The target is an AsnC family transcriptional regulator from the Terrabacteria group.

Target sequence: MASWTFLTNHAHVLLCVAHDPGIRHRDLAERVGITERAAQRIVTDLVDAGYLKREKVGRRNRYQLDPTLPLRHPLERDHAIGEILAVLQDKPGEE

Starting minibinder sequence: SPGKHVRRFARQTVAVYEEKYGEPEAQKLFKQLKKALKNEDILAMKKTLPKLHRLILQIKRANQ

Folding the sequences together gives this model.
């Protein structure tokens, strides 16, 4: 396994949620390779920043993702997160 | 299956954003995306989606 990756775990969580908007935090943590506590914190960060919105669908939580929001680093700010998600979605679908 | 998530992403993008962004360039890309959806053209969806998401960001910034 590589000692580092090009994308942060925030990006990995977004990819998983884009793949499965109703993913449970336990499954999210397992797929990303982090603790459930870390996954919960990352989801909170993304909701607070507007990348994810929690919505009620009956008795379950689902996430609505805003793909038109910008990437956050000054080197990347002219691009929307949806650009990364569209390029990388083939990999999450391998499951 | 290949293209499952891209197809979902494309449908959601049209459903959520088409009526909000009437600018001619955005409408052109929405037409391309809807054509790709109708034709089940996964490659066209992958090509059009990033352009549309970036354009919407640019429009939002221009209107701030």
């Amino acid at each position: 396994m590589a000692s580092w990756t090009f994308l942060t775990n925030h990006a990995h969580v977004l990819l998983c949620v884009a793949h499965d908007p109703g993913i449970r935090h336990r499954d999210l943590a397992e797929r990303v390779g982090i603790t459930e506590r870390a996954a919960q914190r990352i989801v909170t960060d993304l909701v607070d920043a507007g990348y994810l919105k929690r919505e009620k669908v009956g008795r379950r939580n689902r996430y609505q993702l805003d793909p038109t929001l910008p990437l956050r680093h000054p080197l990347e700010r002219d691009h929307a997160i949806g650009e990364i998600l569209a390029v990388l979605q083939d990999k999450p679908g391998e499951e | 299956s290949p293209g499952k998530h891209v197809r979902r992403f494309a449908r959601q993008t049209v459903a959520v954003y088409e009526e909000k962004y009437g600018e001619p360039e955005a409408q052109k890309l929405f037409k391309q995306l809807k054509k790709a959806l109708k034709n089940e053209d996964i490659l066209a969806m992958k090509k059009t989606l990033p352009k549309l998401h970036r354009l919407i960001l640019q429009i939002k910034r221009a209107n701030q």

All structures and effects on binding described here are computed predictions that have not been tested by experiment.

## Trial 1: R61W

R61W was predicted to weaken binding severely. In the parent sequence, Arg61 on the binder's third helix formed a salt bridge with target Asp78 and a hydrogen bond to the backbone of target Arg77. With tryptophan, the complex could not be modeled reliably. A rigid, neutral ring is probably a poor substitute for a flexible, positive side chain beside this acidic loop residue.

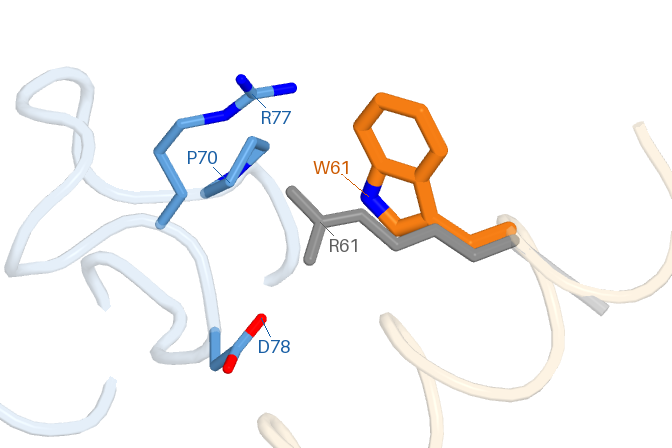
R61W laid onto the parent's pose near target Pro70, Arg77 and Asp78, with the old side chain gray, the new one orange and target residues blue. Here and below, any dashes link polar atoms that lie close in one sampled model; the description keeps to bonds found in a majority of the models.

## Trial 2: L57Q

Predicted affinity decreased sharply with L57Q. The binder's Leu57, one turn before Arg61, had packed against Pro70, His79 and Ala80 in the target's loops. The glutamine variant had no dependable binding geometry, perhaps because its amide would give up hydrogen bonds to water to enter a largely nonpolar patch.

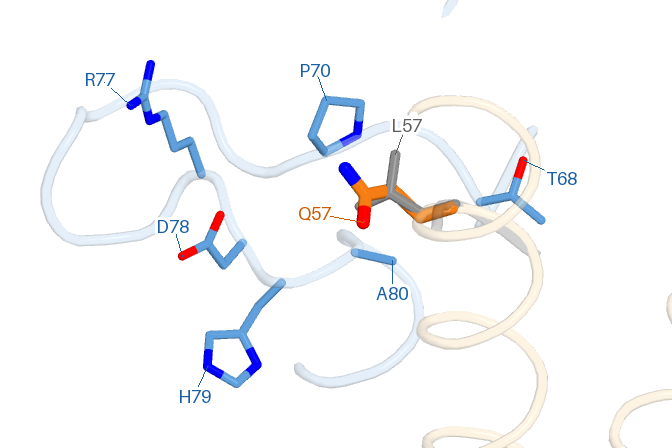
L57Q beside target Pro70, His79 and Ala80.

## Trial 3: R8M

R8M left predicted affinity essentially unchanged. Arg8, on the binder's first helix, had donated a hydrogen bond to the backbone of target His19, whereas methionine only grazed target Ala18. Elsewhere, binder Lys60 gained a hydrogen bond to the backbone of target Thr68. The arginine's bond appeared dispensable, although that gain could have masked its loss. The starting design remained the parent sequence.

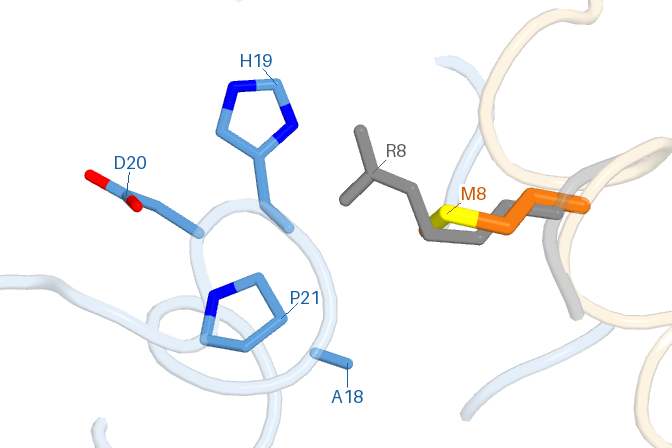
R8M near target Ala18 and His19.

## Trial 4: V16N

V16N was predicted to improve binding, and the variant became the parent sequence. Neither valine nor asparagine at this position on the first helix made a persistent contact with the target. Binder Lys60 gained a hydrogen bond to the backbone of target Thr68, while bonds from binder His5 to target His19 and from binder Tyr17 to target Asp66 disappeared.

These contacts do not readily explain the improvement, especially as the same Lys60 bond had appeared with R8M without a net benefit. An indirect effect on how the helices sit is possible.

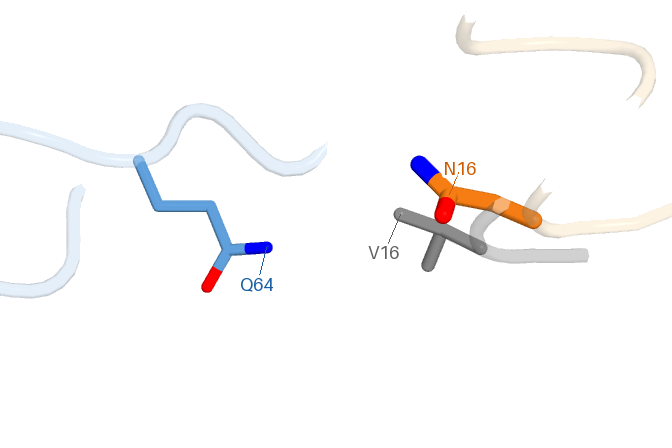
V16N with target Gln64.

## Trial 5: L49M

The L49M variant scored below the parent sequence in predicted binding. Leu49, on the binder's third helix, had rested against Ala86 on a target helix, and methionine did not hold a consistent contact. Both side chains are hydrophobic, so the difference may lie in how well leucine's branched end fits against the small alanine.

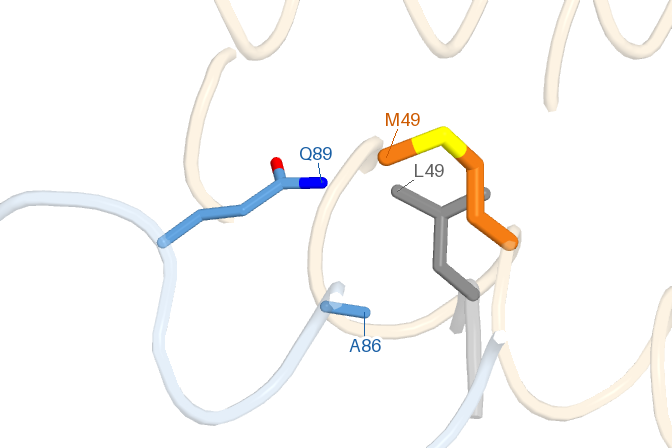
L49M near target Ala86 and Gln89.

## Trial 6: I56K

I56K was predicted to impair binding greatly. The binder's Ile56 had packed against target Thr68, and with lysine the placement of the binder became uncertain. Threonine offers a methyl group for nonpolar packing, which a compact isoleucine plausibly covers better than a long, charged side chain does.

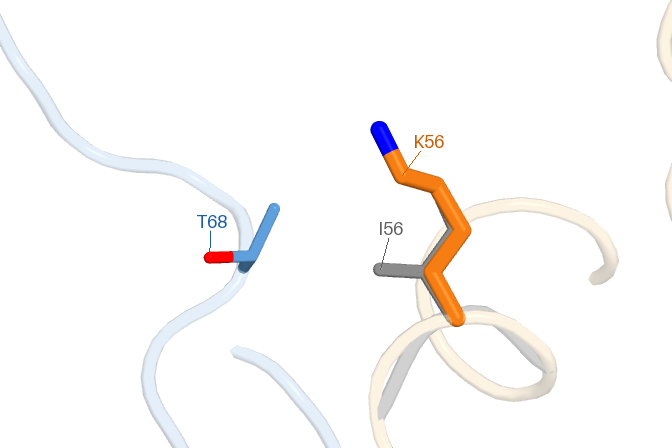
I56K beside target Thr68.

## Trial 7: R8K

With R8K, predicted binding stayed about level, and the substitution was not kept. In the parent sequence, binder Arg8 now hydrogen-bonded to the backbones of both target Ala18 and His19. Lysine retained the positive charge but only brushed target His19 and Pro21. As with methionine, losing the arginine's hydrogen bonding cost little, perhaps because water can satisfy those backbone groups equally well.

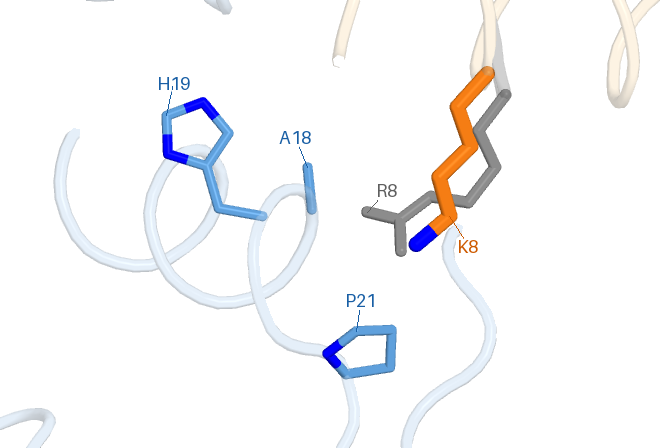
R8K near target Ala18, His19 and Pro21.

## Trial 8: L57Y

L57Y brought a large decrease in predicted affinity. Tyrosine kept the leucine's contact with target Pro70 but left His79 and Ala80, instead packing on Asp78 and hydrogen-bonding to the backbone of Arg77.

Binder Arg61 lost its own bond to that backbone, binder Lys60 lost its bond to the target Thr68 backbone, and binder Phe9 lost contact with target Gly82. The bond from binder Tyr17 to target Asp66 returned. The larger ring seemed to fit leucine's site poorly and to unsettle the surrounding interface.

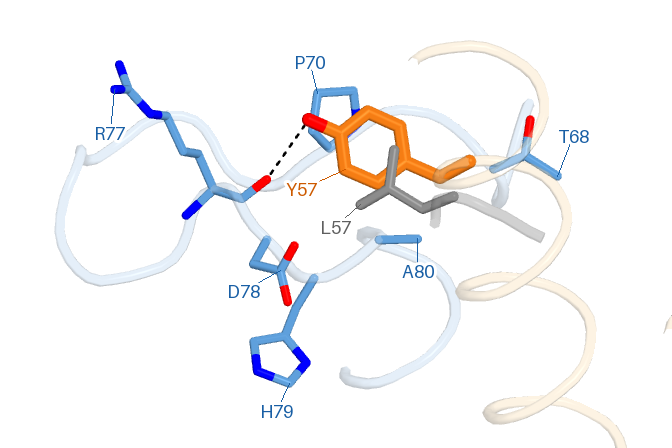
L57Y among target Pro70, Arg77, Asp78, His79 and Ala80.

## Trial 9: L57E

Binding was predicted to be much weaker with L57E. Where leucine had packed on target Pro70, His79 and Ala80, glutamate yielded no trustworthy arrangement of the complex. Burying a carboxylate is costly, and nearby target Asp78 could add repulsion. Neutral glutamine had also fared badly, however, so charge was unlikely to be the whole explanation.

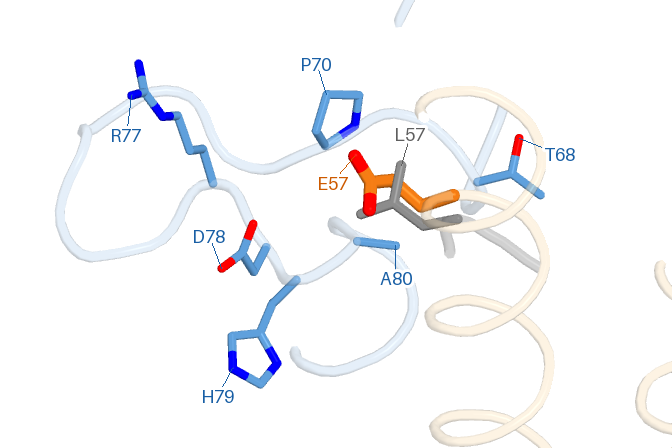
L57E near target Pro70, Asp78, His79 and Ala80.

## Trial 10: R8N

R8N made no appreciable difference to predicted affinity, and the parent sequence stayed as it was. The shorter asparagine had no lasting target contact to replace the arginine's bonds to the backbones of target Ala18 and His19. With nonpolar, charged and neutral polar replacements all tolerated, binder position 8 appeared to contribute little.

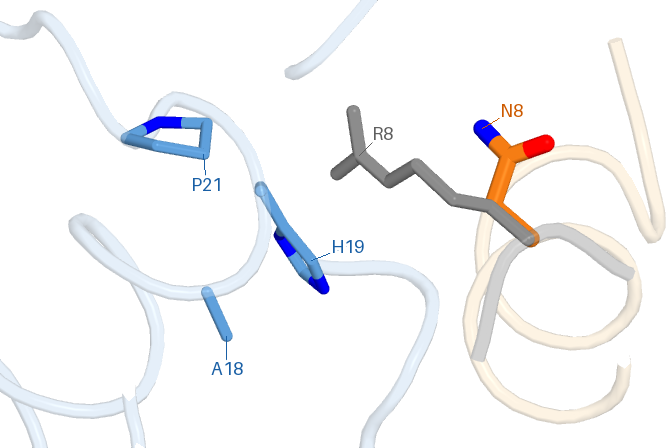
R8N near target Ala18, His19 and Pro21.

## Trial 11: A10G

The A10G variant scored far below the parent sequence in predicted binding. Binder Ala10 had no regular contact with the target, yet glycine left the model without a reliable complex, so lost contacts at this position cannot explain the result. Glycine favors helices much less than alanine does, and it may have loosened the first helix next to binder Phe9, which packed directly on the target.

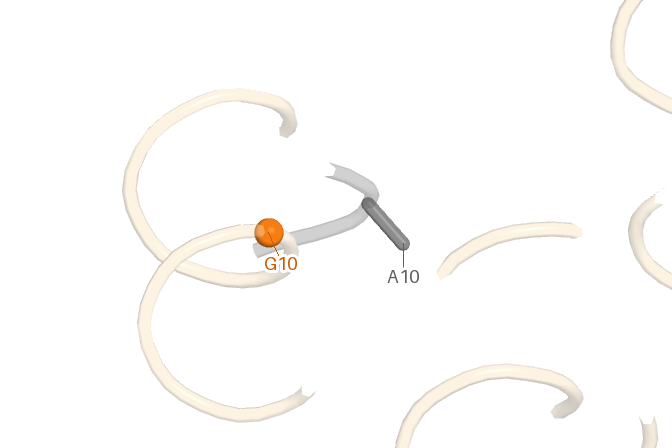
A10G laid onto the parent's pose, with no target residue close enough to be drawn.

## Trial 12: L57V

Predicted affinity fell steeply with L57V. Valine preserved the leucine's packing on target Pro70 and Ala80 but no longer reached His79, while binder Arg61 picked up a contact with target Arg77. Nonpolar character alone was evidently insufficient. Valine is shorter than leucine and branches closer to the backbone, so it probably filled the site less well.

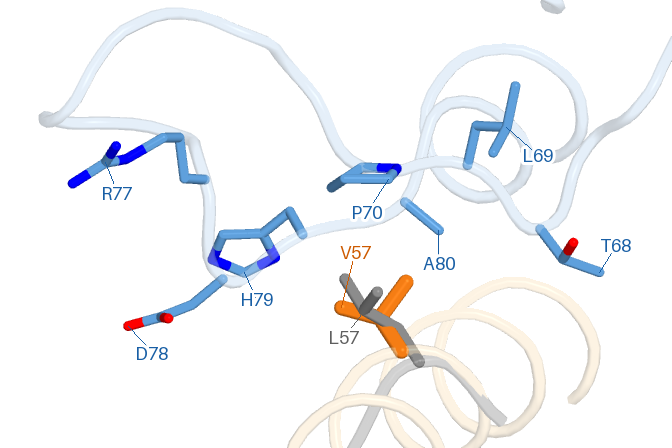
L57V facing target Pro70, His79 and Ala80.

## Trial 13: L57A

L57A was predicted to weaken binding substantially. Of the leucine's packing partners, alanine touched only target Ala80. Binder Phe9 also lost its contacts with target Pro67 and Gly82, and binder Arg8 lost its bond to the target His19 backbone.

Binder His5 and Tyr17 regained hydrogen bonds to target His19 and Asp66, respectively, and binder Lys60 formed a salt bridge with Asp66. These added polar contacts apparently could not make up for the missing packing.

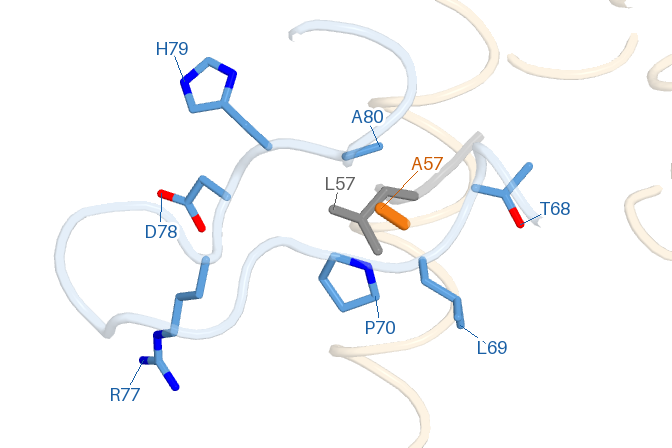
L57A facing target Pro70, His79 and Ala80.

## Trial 14: L49G

A large drop in predicted affinity followed L49G. Glycine removed the side chain that had packed on target Ala86, and the binder could no longer be positioned with confidence. Lost nonpolar contact and a more flexible third helix could both have contributed.

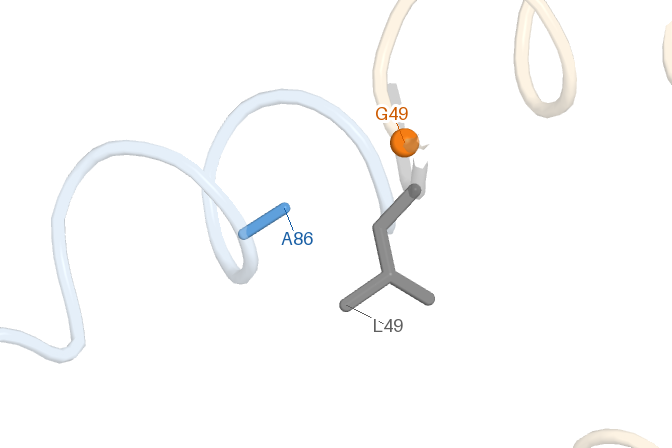
L49G laid onto the parent's pose beside target Ala86.

## Trial 15: L57I

L57I was predicted to impair binding severely. Isoleucine packed on target Pro70, His79 and Ala80 just as leucine had, and binder His5 regained its hydrogen bond to target His19, so the contacts alone do not account for the decrease. Like valine, isoleucine branches next to the backbone, which is less favorable in a helix and changes the shape presented to the target. Touching the same residues need not mean fitting them equally well.

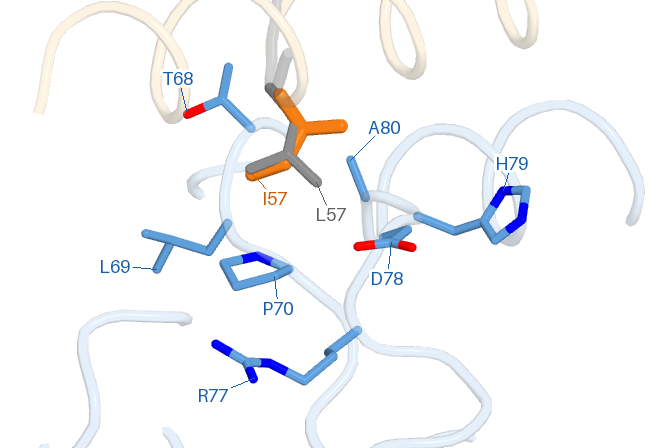
L57I against target Pro70, His79 and Ala80.

## Trial 16: L49F

With L49F, predicted affinity decreased greatly. Leucine's packing on target Ala86 gave way to a complex with no well-defined orientation. The phenyl ring may have been too bulky for the space between the binder and target helices, which would fit a site that discriminates by shape.

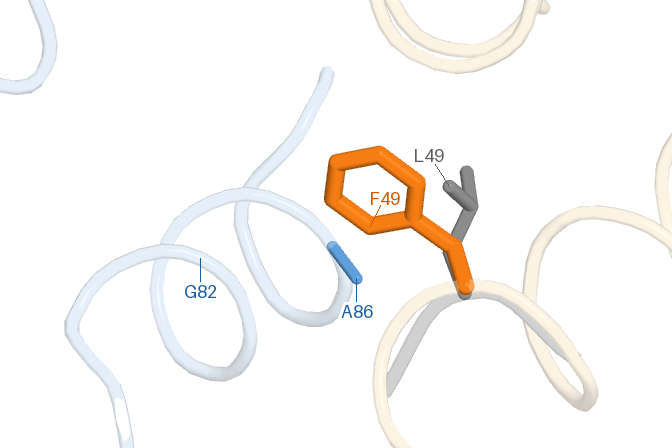
L49F near target Gly82 and Ala86.

## Trial 17: L49I

L49I was predicted to weaken binding, though less than glycine or phenylalanine had. Isoleucine retained leucine's contact with target Ala86, so no missing partner explained the loss. Together with the methionine result, this suggested that a medium-sized nonpolar side chain limited the damage at binder position 49, while leucine's particular shape fitted best.

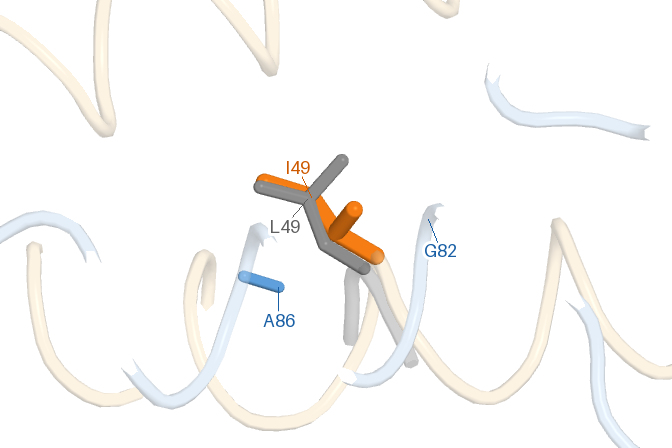
L49I near target Gly82 and Ala86.

## Trial 18: P50V

Predicted affinity increased with P50V, and the substitution was kept. Pro50, on the binder's third helix, had packed on target Glu83 and Ala86, whereas valine packed only on Glu83. The contacts therefore offer no clear reason for the gain. Proline lacks a backbone amide hydrogen and can distort a helix, so valine may have allowed a more regular helix beside binder Leu49.

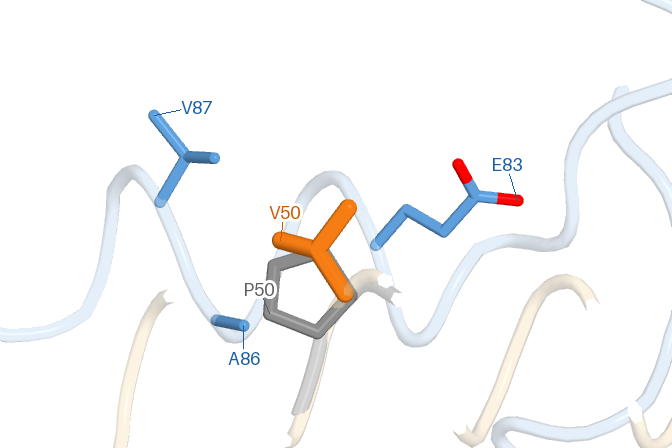
P50V near target Glu83, Ala86 and Val87.

## The final design

The best design combined V16N and P50V. Its predicted binding was far stronger than that of the starting design, and its interface was modeled with confidence.

Final minibinder sequence: SPGKHVRRFARQTVANYEEKYGEPEAQKLFKQLKKALKNEDILAMKKTLVKLHRLILQIKRANQ

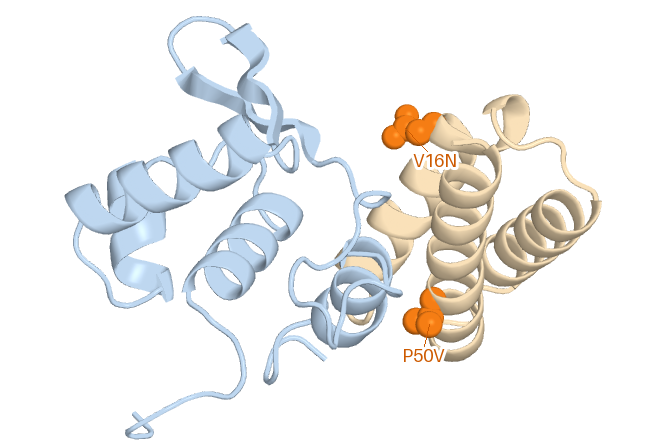
The final complex, with the target pale blue, the binder pale orange and the side chains that differ from the start shown as orange spheres.

## What this target wants from a binder

The predictions favor closely fitted nonpolar side chains along the binder's third helix. Leucine was preferred at position 57, against target Pro70, His79 and Ala80, where every replacement was far worse, even isoleucine. Leucine was also preferred at position 49, against target Ala86. Isoleucine at 56 suited target Thr68 better than lysine, and arginine at 61 suited target Asp78 and the Arg77 backbone better than tryptophan.

Other contacts in the final model were never tested by substitution. Binder Phe9 packed on target Pro67, Gly82, Leu85 and Ala86, and binder Tyr17, His53 and Arg54 added packing around target Pro67, Thr68, His79, Gly82 and Glu83. Binder Lys60 hydrogen-bonded to target Thr68, while the backbones of binder Lys4 and His5 bonded to target Asp90.

The predictions also favor asparagine over valine at binder position 16 and valine over proline at 50, possibly through indirect effects, and they leave position 8 fairly free. They argue against glycine at helical positions 10 and 49, aromatic rings at 49 and 57, polar or undersized side chains at 57, and trading well-fitted packing for extra hydrogen bonds.